# Designing an antibody against a RecJ OB domain-containing protein

The target is a RecJ OB domain-containing protein from Secundilactobacillus, possibly a single domain of it.

Target sequence: MNNIDNYGLNGTLVNEPKLVRNDPPAIVFKVQYNEQVLNCFMTRHALNFLYEGHPGDKIALYGHINEHHQFVVQKALVQPRLELF

Its site spans several strands, neighboring loops and a little helix, mixing charged, polar and nonpolar side chains. The binder is an antibody Fv, numbered sequentially along each chain.

Starting sequences: VH: EVQLQESGPSLVKPSQTLSLTCSVTGDSVTSFDLSWIRKFPGNKLEYMGYIYRYGRTHYHPSLKSRISITRDTSKNQYYLQLNSVTTEDTATYYCASLRGDVWGAGTTVTVSS VL: DIVLTQSPATLSVTPGDSVSLSCRASQSIDDYLHWYQQKSHESPRLLIKYASTRLSGIPSRFSGSGSGTDFTLSINSVETEDFGMYFCQQSDRLTYTFGGGTKLEIK

Backbone model:
């Protein structure tokens, strides 16, 4: 049925990441990507992103959409604020 | 254990700048997200703004033209500046963790002639 | 801005009564709703995060429920130390906002 190919995208964090499972850790959050809001689910390194991600942050995601229309996050990076120069 | 303590003047005249300090113990300002919150007479609470651990700020839109939230990593302190105050800025001012689990004791500031 | 409307504004009860406090959001905030208690001359104290998760050290008589726009804080068998202000707060959208509060007072 499904060859799962991960891909990257850049978006803006809409809400604060929320822990939904402690063991193993899992978080959910929403990302604005173009005209749509993605419902993201993350387990790998979830606790790191739980504390690093803040609403309004620009983030780079790597993952794929599952059959439940969630973006399953393999990697997320909070992009630093760009300074002039 | 993280502890927060506000300090600054209790009385400020209209049109002046309100300056408050939040001193942090038990964690670093570079590892901690901080919000400034005020409570008006009549028990209304307002987030004034935040500073995230990476230094990015967010301000309440109604305050954006006159608010500044900064920090000093060497002193492990956060600062609030609110310019051009009026009597409507009379409130108890708190610093608190962004997640709300740690609060300072608060400092009451009266804006009056 | 997301407006949180708390009702009732004041709730007068006798210790031992069970009560429910309402918070309604102007748009869906999923479960990004938190409850605070503030007693006279004290700082706010976080009781419940994410609608229903009680913080460590909060008595089990406090419970939260709801999602979307309608949220409830329940206090089963109010104790004398529970009197004070209760605020809901949302963290789904910047800027975070508080409700207007419910005062829980002794009858």
């Amino acid at each position: 049925m499904n060859n799962i190919d991960n891909y990257g995208l850049n978006g803006t964090l809409v809400n604060e990441p929320k822990l939904v499972r402690n063991d193993p850790p899992a978080i959910v959050f929403k990302v604005q990507y173009n005209e749509q809001v993605l419902n993201c689910f993350m387990t790998r390194h979830a606790l790191n992103f739980l504390y690093e991600g803040h609403p309004g942050d620009k983030i780079a995601l790597y993952g794929h959409i599952n059959e439940h229309h969630q973006f399953v996050v393999q990697k997320a990076l909070v992009q630093p604020r760009l300074e002039l120069f | 254990e993280v502890q927060l303590q506000e300090s600054g003047p209790s009385l400020v005249k209209p049109s002046q700048t309100l300056s408050l300090t939040c001193s942090v113990t038990g964690d670093s300002v570079t590892s901690f997200d901080l919000s400034w919150i005020r409570k008006f007479p009549g028990n209304k609470l307002e987030y004034m703004g935040y500073i995230y651990r990476y230094g990015r700020t967010h301000y309440h839109p109604s305050l954006k033209s006159r608010i500044s939230i900064t920090r000093d990593t060497s002193k492990n302190q956060y600062y609030l500046q609110l310019n051009s105050v009026t009597t409507e800025d009379t409130a108890t001012y708190y610093c608190a963790s962004l997640r709300g689990d740690v609060w300072g004791a608060g400092t009451t500031v009266t804006v009056s002639s | 801005d997301i407006v949180l409307t708390q009702s009732p504004a004041t709730l007068s009860v006798t210790p031992g009564d069970s009560v429910s406090l309402s918070c309604r959001a102007s748009q869906s905030i999923d479960d990004y709703l938190h409850w605070y208690q503030q007693k006279s001359h004290e700082s706010p104290r976080l009781l419940i995060k994410y609608a229903s998760t009680r913080l460590s050290g909060i008595p089990s008589r406090f419970s939260g429920s709801g999602s979307g726009t309608d949220f409830t804080l329940s206090i089963n068998s109010v104790e004398t130390e529970d009197f004070g202000m209760y605020f809901c707060q949302q963290s789904d959208r910047l800027t975070y906002t508080f409700g207007g509060g419910t005062k829980l007072e002794i009858k």

All structures and outcomes here are computed, and none has been tested experimentally. Each design is compared with the parent sequence, the best one so far.

## Heavy-chain R99V, light-chain Y32I and Y96V

Heavy-chain Arg99 forms a salt bridge with target Glu16. Light-chain Tyr32 hydrogen-bonds to target Asn15 and the Glu16 backbone, while Tyr96 grazes target Glu16 and Pro55.

The design ranks worse and has no reliable pose. Aliphatic side chains cannot supply these polar bonds, which may explain the loss.

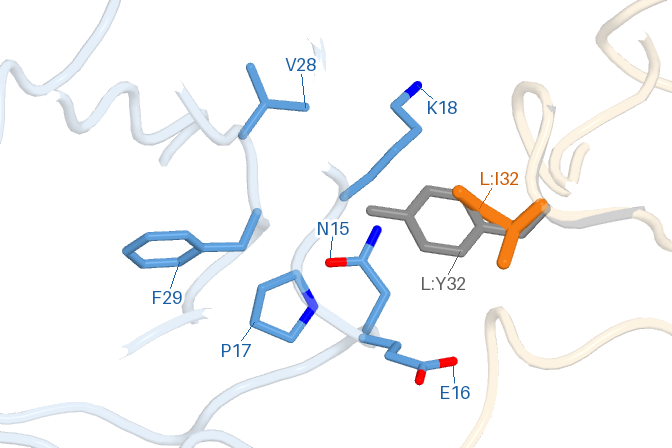
Light-chain Y32I near target Asn15 and Glu16, with the old side chain gray, the new one orange and target residues blue. In every panel, a dashed line is a polar contact in that particular model; the text follows the consensus of the predictions, so the two can differ.

## Heavy-chain Y54E, light-chain Y32R and Y50Q

Heavy-chain Tyr54 brushes target Glu52. Light-chain Tyr32 lies against target Asn15, and light-chain Tyr50 against target Lys18.

Predicted binding is reduced, and the placement is uncertain. Charge repulsion may contribute, since glutamate would approach target Glu52 and arginine target Lys18.

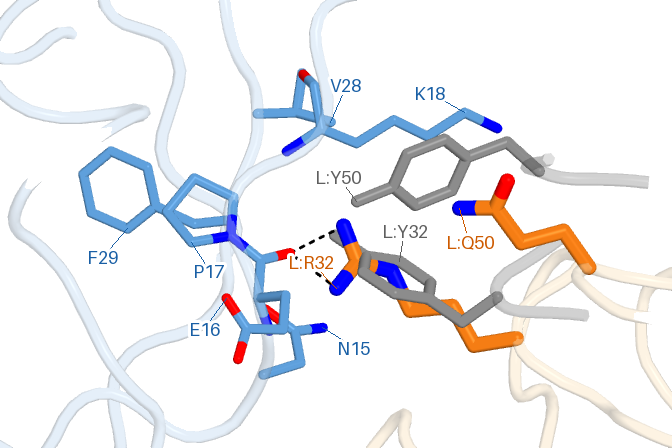
Light-chain Y32R and Y50Q near target Asn15, Glu16 and Lys18.

## Heavy-chain Y52H, light-chain D30G and Y32G

Heavy-chain Tyr52 rests on target His54. Light-chain Asp30 pairs with target Lys30, and Tyr32 bonds to target Asn15 and Glu16.

The combination is computed to be unfavorable, with no dependable pose. The glycines remove two interacting side chains and may loosen CDR-L1.

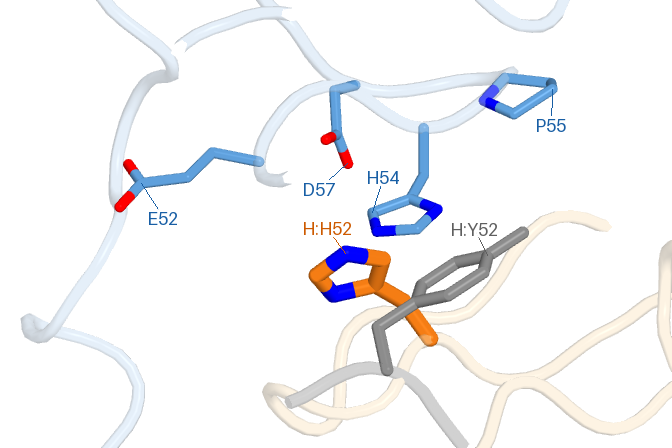
Heavy-chain Y52H near target His54, Pro55 and Asp57.

## Heavy-chain R53H and Y54R, light-chain Y96R

Heavy-chain Arg53 packs against target Tyr51, and Tyr54 skims target Glu52. Light-chain Tyr96 lightly contacts target Glu16 and Pro55.

This design is inferior by the score. Without a trustworthy pose, the cause remains unclear.

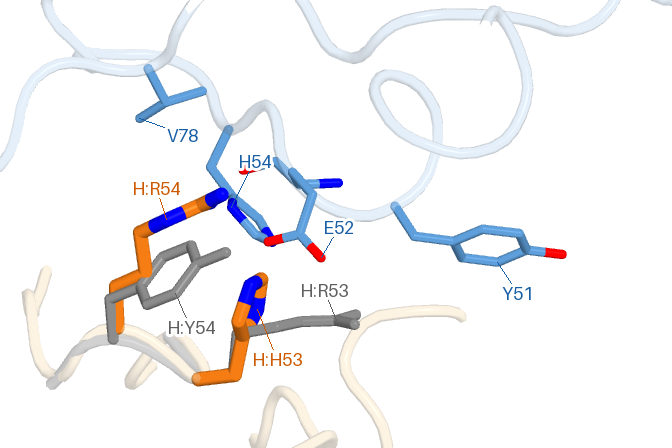
Heavy-chain Y54R and R53H near target Tyr51 and Glu52, overlaid on the parent's pose.

## Heavy-chain Y52N, light-chain S28I and D92E

Heavy-chain Tyr52 leans on target His54. Light-chain Asp92 hydrogen-bonds to target Asn15, while Ser28 has no stable contact.

The design ranks better and becomes the parent sequence. The pose shifts, and heavy-chain Asn52 hydrogen-bonds to target Asp57 and the Pro55 backbone. Light-chain Glu92 forms a salt bridge with target Lys30 and holds Asn15 through its own backbone; Ile28 stays unengaged.

Elsewhere, heavy-chain Tyr50 gains target Pro55 and Tyr54 gains target Asp57, while heavy-chain Asp33 and Arg56 lose hydrogen bonds. The small amide plausibly lets CDR-H2 settle against the target backbone, though no substitution is isolated.

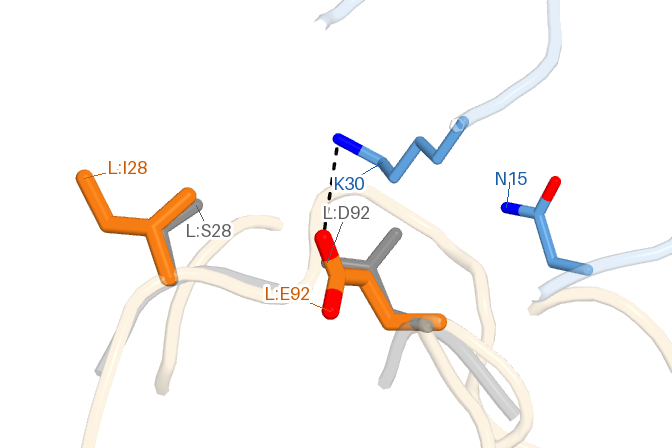
Light-chain D92E and S28I with target Asn15 and Lys30, the earlier binder overlaid on the new pose.

## Heavy-chain Y54R and R99G, light-chain E92D

Heavy-chain Tyr54 now packs against target Asp57, and Arg99 pairs with target Glu16. Light-chain Glu92 contacts target Lys30 and Asn15.

Predicted binding is improved, and all three substitutions carry forward. Heavy-chain Arg54 forms a salt bridge with target Asp57, hydrogen-bonds to the Glu52 backbone and lies against Val78. Light-chain Asp92 keeps the Lys30 bridge, while heavy-chain Gly99 makes no lasting contact.

Arginine seems suited to this acidic patch. Its earlier appearance in a lower-ranked design involved a different parent and different accompanying substitutions, so context probably matters.

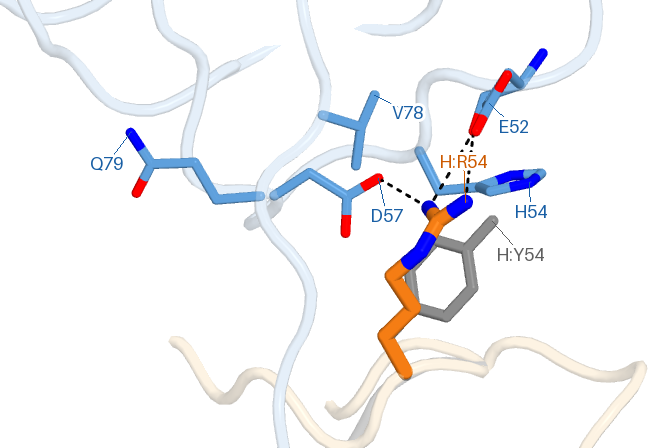
Heavy-chain Y54R near target Glu52, Asp57 and Val78.

## Heavy-chain G55Y

Heavy-chain Gly55 hydrogen-bonds through its backbone to target Arg81.

Predicted binding is essentially unchanged, and the parent stays. Tyrosine keeps that bond, which needs no particular side chain. Heavy-chain Arg53 gains a hydrogen bond to target His54 as Arg56 loses one to the target's Pro80 backbone, perhaps an even trade.

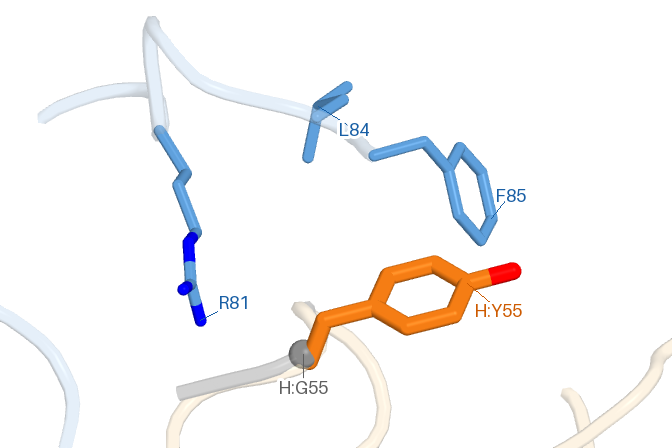
Heavy-chain G55Y near target Arg81, Leu84 and Phe85.

## Heavy-chain R54Y, light-chain I28S and T95Y

Heavy-chain Arg54 engages target Glu52, Asp57 and Val78. Light-chain Ile28 and Thr95 have no persistent contacts.

The design ranks far worse and cannot be placed reliably. Losing the arginine's salt bridge is a likely cause, although tyrosine at light-chain 95 could also disturb CDR-L3.

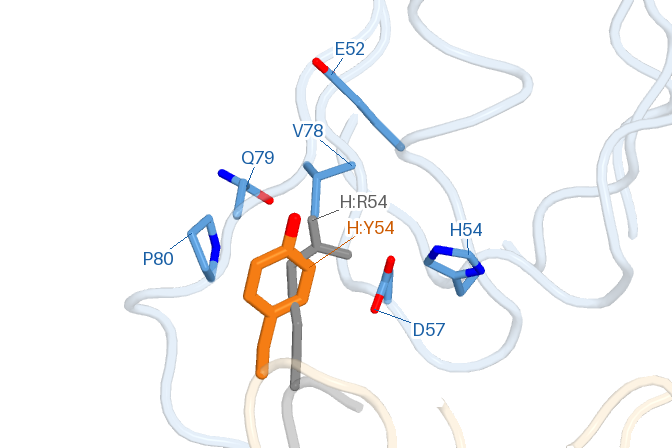
Heavy-chain R54Y near target Glu52, Asp57 and Val78.

## Light-chain L94I

Light-chain Leu94 only just reaches target Val14.

The substitution is predicted to strengthen binding and joins the parent sequence. Ile94 packs against both target Thr12 and Val14, although light-chain Tyr32 loses contact with target Lys18, and Arg93 with target Val37. Isoleucine branches nearer the backbone than leucine does, which apparently fits this surface more closely.

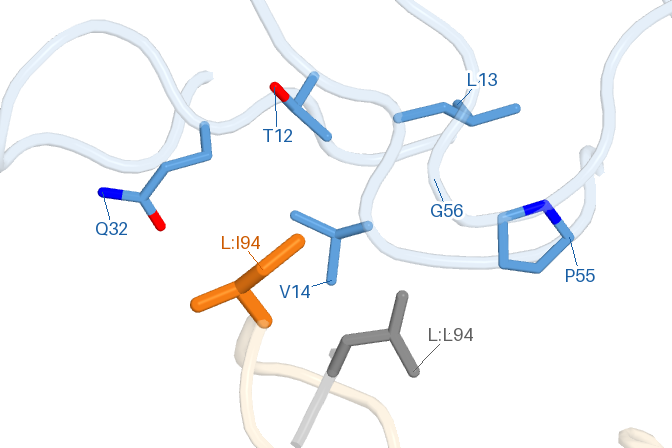
Light-chain L94I near target Thr12 and Val14.

## Heavy-chain D33W and R54Q, light-chain I94L

Heavy-chain Asp33 grazes target His54, and Arg54 forms salt bridges with target Glu52 and Asp57. Light-chain Ile94 covers target Thr12 and Val14.

The result is far inferior by the score, with no credible pose. Glutamine lacks arginine's charge, leucine undoes the previous gain, and tryptophan may crowd the interface.

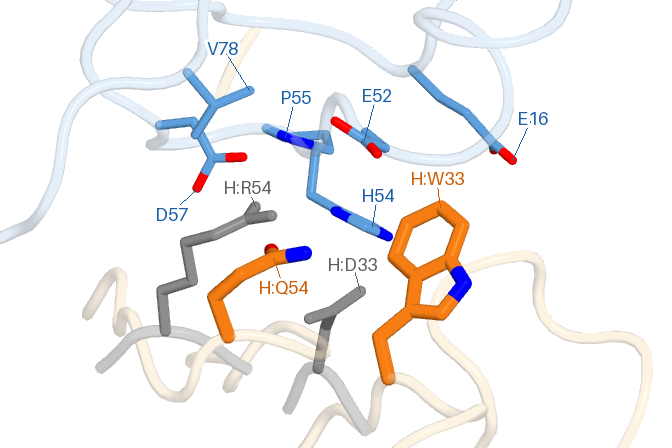
Heavy-chain R54Q and D33W near target Glu52, His54 and Asp57.

## Heavy-chain N52S and R53L, light-chain I94L

Heavy-chain Asn52 hydrogen-bonds to target Pro55 and Asp57, and Arg53 to target His54. Light-chain Ile94 sits on target Thr12 and Val14.

Predicted binding is greatly reduced. Heavy-chain Ser52 makes only glancing contacts, and Leu53 touches target His54 without a hydrogen bond. Light-chain Leu94 packs against target Pro55 instead, with a backbone bond to Val14. Heavy-chain Asp33 picks up target His54, but this apparently cannot offset the lost bonds and packing.

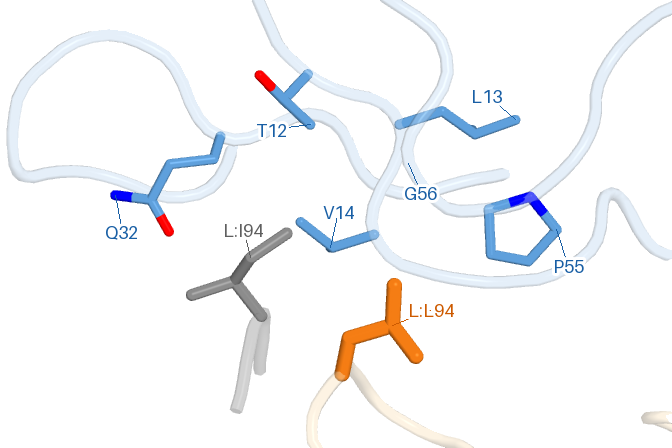
Light-chain I94L near target Thr12, Val14 and Pro55.

## Heavy-chain N52Y, light-chain Y32M and Y50D

Heavy-chain Asn52 bonds to target Pro55 and Asp57. Light-chain Tyr32 packs against target Asn15 and Lys30, and Tyr50 against target Lys18.

Together these are computed to be strongly unfavorable. Heavy-chain Tyr52 rests on target Pro55 and Gly56 without the asparagine's hydrogen bonds, and heavy-chain Tyr50 loses both residues, suggesting displacement by the larger ring. Light-chain Met32 keeps only target Asn15. New salt bridges, from light-chain Asp50 to target Lys18 and heavy-chain Arg53 to target Glu16, do not rescue the design.

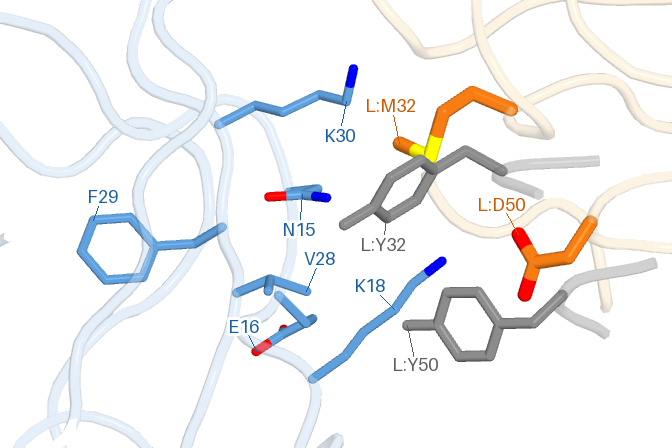
Light-chain Y32M and Y50D near target Asn15, Lys18 and Lys30.

## Heavy-chain N52R, light-chain Y32H and Y50R

Heavy-chain Asn52 holds target Pro55 and Asp57, while light-chain Tyr32 and Tyr50 lie against target Asn15, Lys30 and Lys18.

This design ranks far worse, and its pose is unresolved. Arginine may be too long for heavy-chain 52 and may repel target Lys18 from light-chain 50.

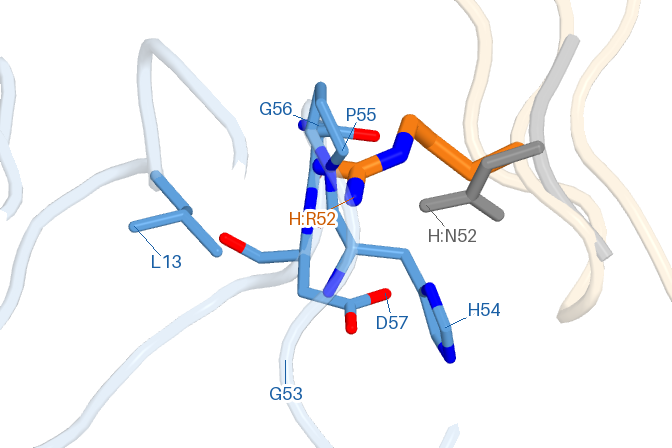
Heavy-chain N52R near target Pro55, Gly56 and Asp57, overlaid on the parent's pose.

## Heavy-chain R53Y

Heavy-chain Arg53 packs against target His54 and hydrogen-bonds to it.

This single substitution is predicted to weaken binding sharply. Tyr53 still touches target His54 but hydrogen-bonds to the Glu52 backbone. Heavy-chain Arg54 loses its own bond to that backbone and its packing against target Asp57. Despite new hydrogen bonds elsewhere, the tyrosine seems costly because it displaces its neighbor and removes positive charge near an acidic patch.

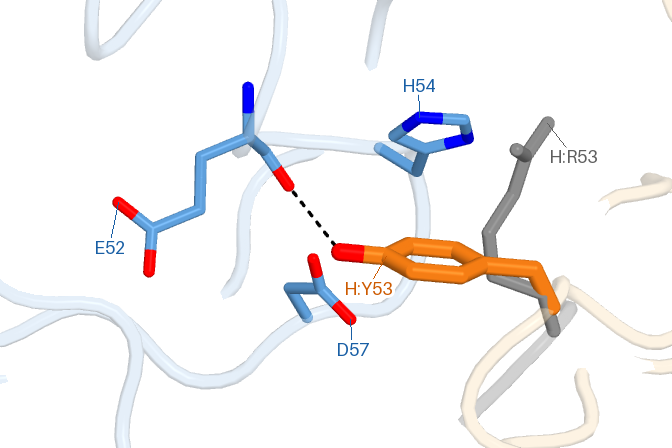
Heavy-chain R53Y near target Glu52, His54 and Asp57.

## Heavy-chain L98Y, light-chain D31Y and Y32R

Heavy-chain Leu98 rests on target Pro55. Light-chain Asp31 pairs with target Lys18, and Tyr32 lies against target Asn15 and Lys30.

Predicted binding is much reduced, with no reliable placement. Removing an acid and adding arginine beside two target lysines probably spoils the charge match.

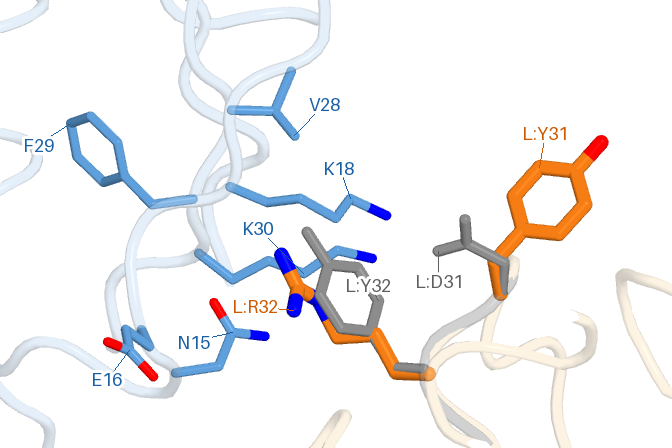
Light-chain Y32R and D31Y near target Asn15, Lys18 and Lys30, overlaid on the parent's pose.

## What the target wants from a binder

The best design carries heavy-chain Y52N, Y54R and R99G with light-chain S28I and L94I. It ranks far better than the start, and its interface is predicted with confidence.

Final sequences: VH: EVQLQESGPSLVKPSQTLSLTCSVTGDSVTSFDLSWIRKFPGNKLEYMGYINRRGRTHYHPSLKSRISITRDTSKNQYYLQLNSVTTEDTATYYCASLGGDVWGAGTTVTVSS VL: DIVLTQSPATLSVTPGDSVSLSCRASQIIDDYLHWYQQKSHESPRLLIKYASTRLSGIPSRFSGSGSGTDFTLSINSVETEDFGMYFCQQSDRITYTFGGGTKLEIK

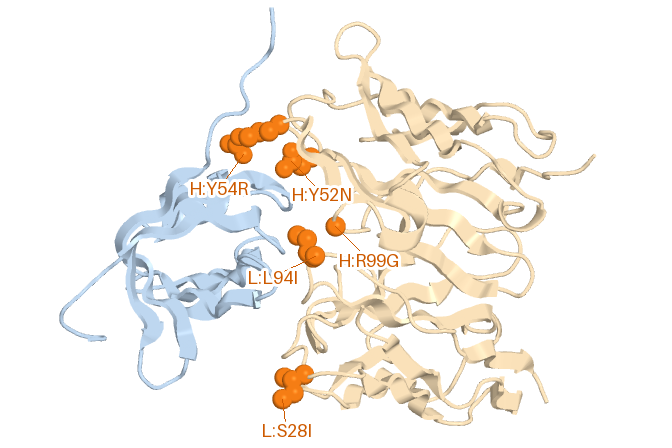
The final complex, with the target pale blue, the binder pale orange and side chains that differ from the start as orange spheres.

In the heavy chain, the predictions favor a compact amide at 52 for target Asp57 and the Pro55 backbone, arginine at 53 for target His54, and arginine at 54 for target Glu52 and Asp57. Heavy-chain Tyr50 and Leu98 cover target Pro55. Heavy-chain 55 contributes its backbone and tolerates tyrosine, while the salt bridge from heavy-chain 99 appears dispensable.

In the light chain, they favor acids at 30, 31 and 92 facing target Lys30 and Lys18, tyrosines at 32 and 50 against target Asn15 and those lysines, and isoleucine at 94 on target Thr12 and Val14. Every design replacing light-chain Tyr32 ranks worse, though none changes it alone.

The predictions argue against bulk at heavy-chain 52, tyrosine at heavy-chain 53, loss of charge at heavy-chain 54, and added positive charge beside the target's lysines. Only the preferences at heavy-chain 53 and light-chain 94, and the tolerance at heavy-chain 55, rest on single substitutions; the others are inferred from contacts and combined changes.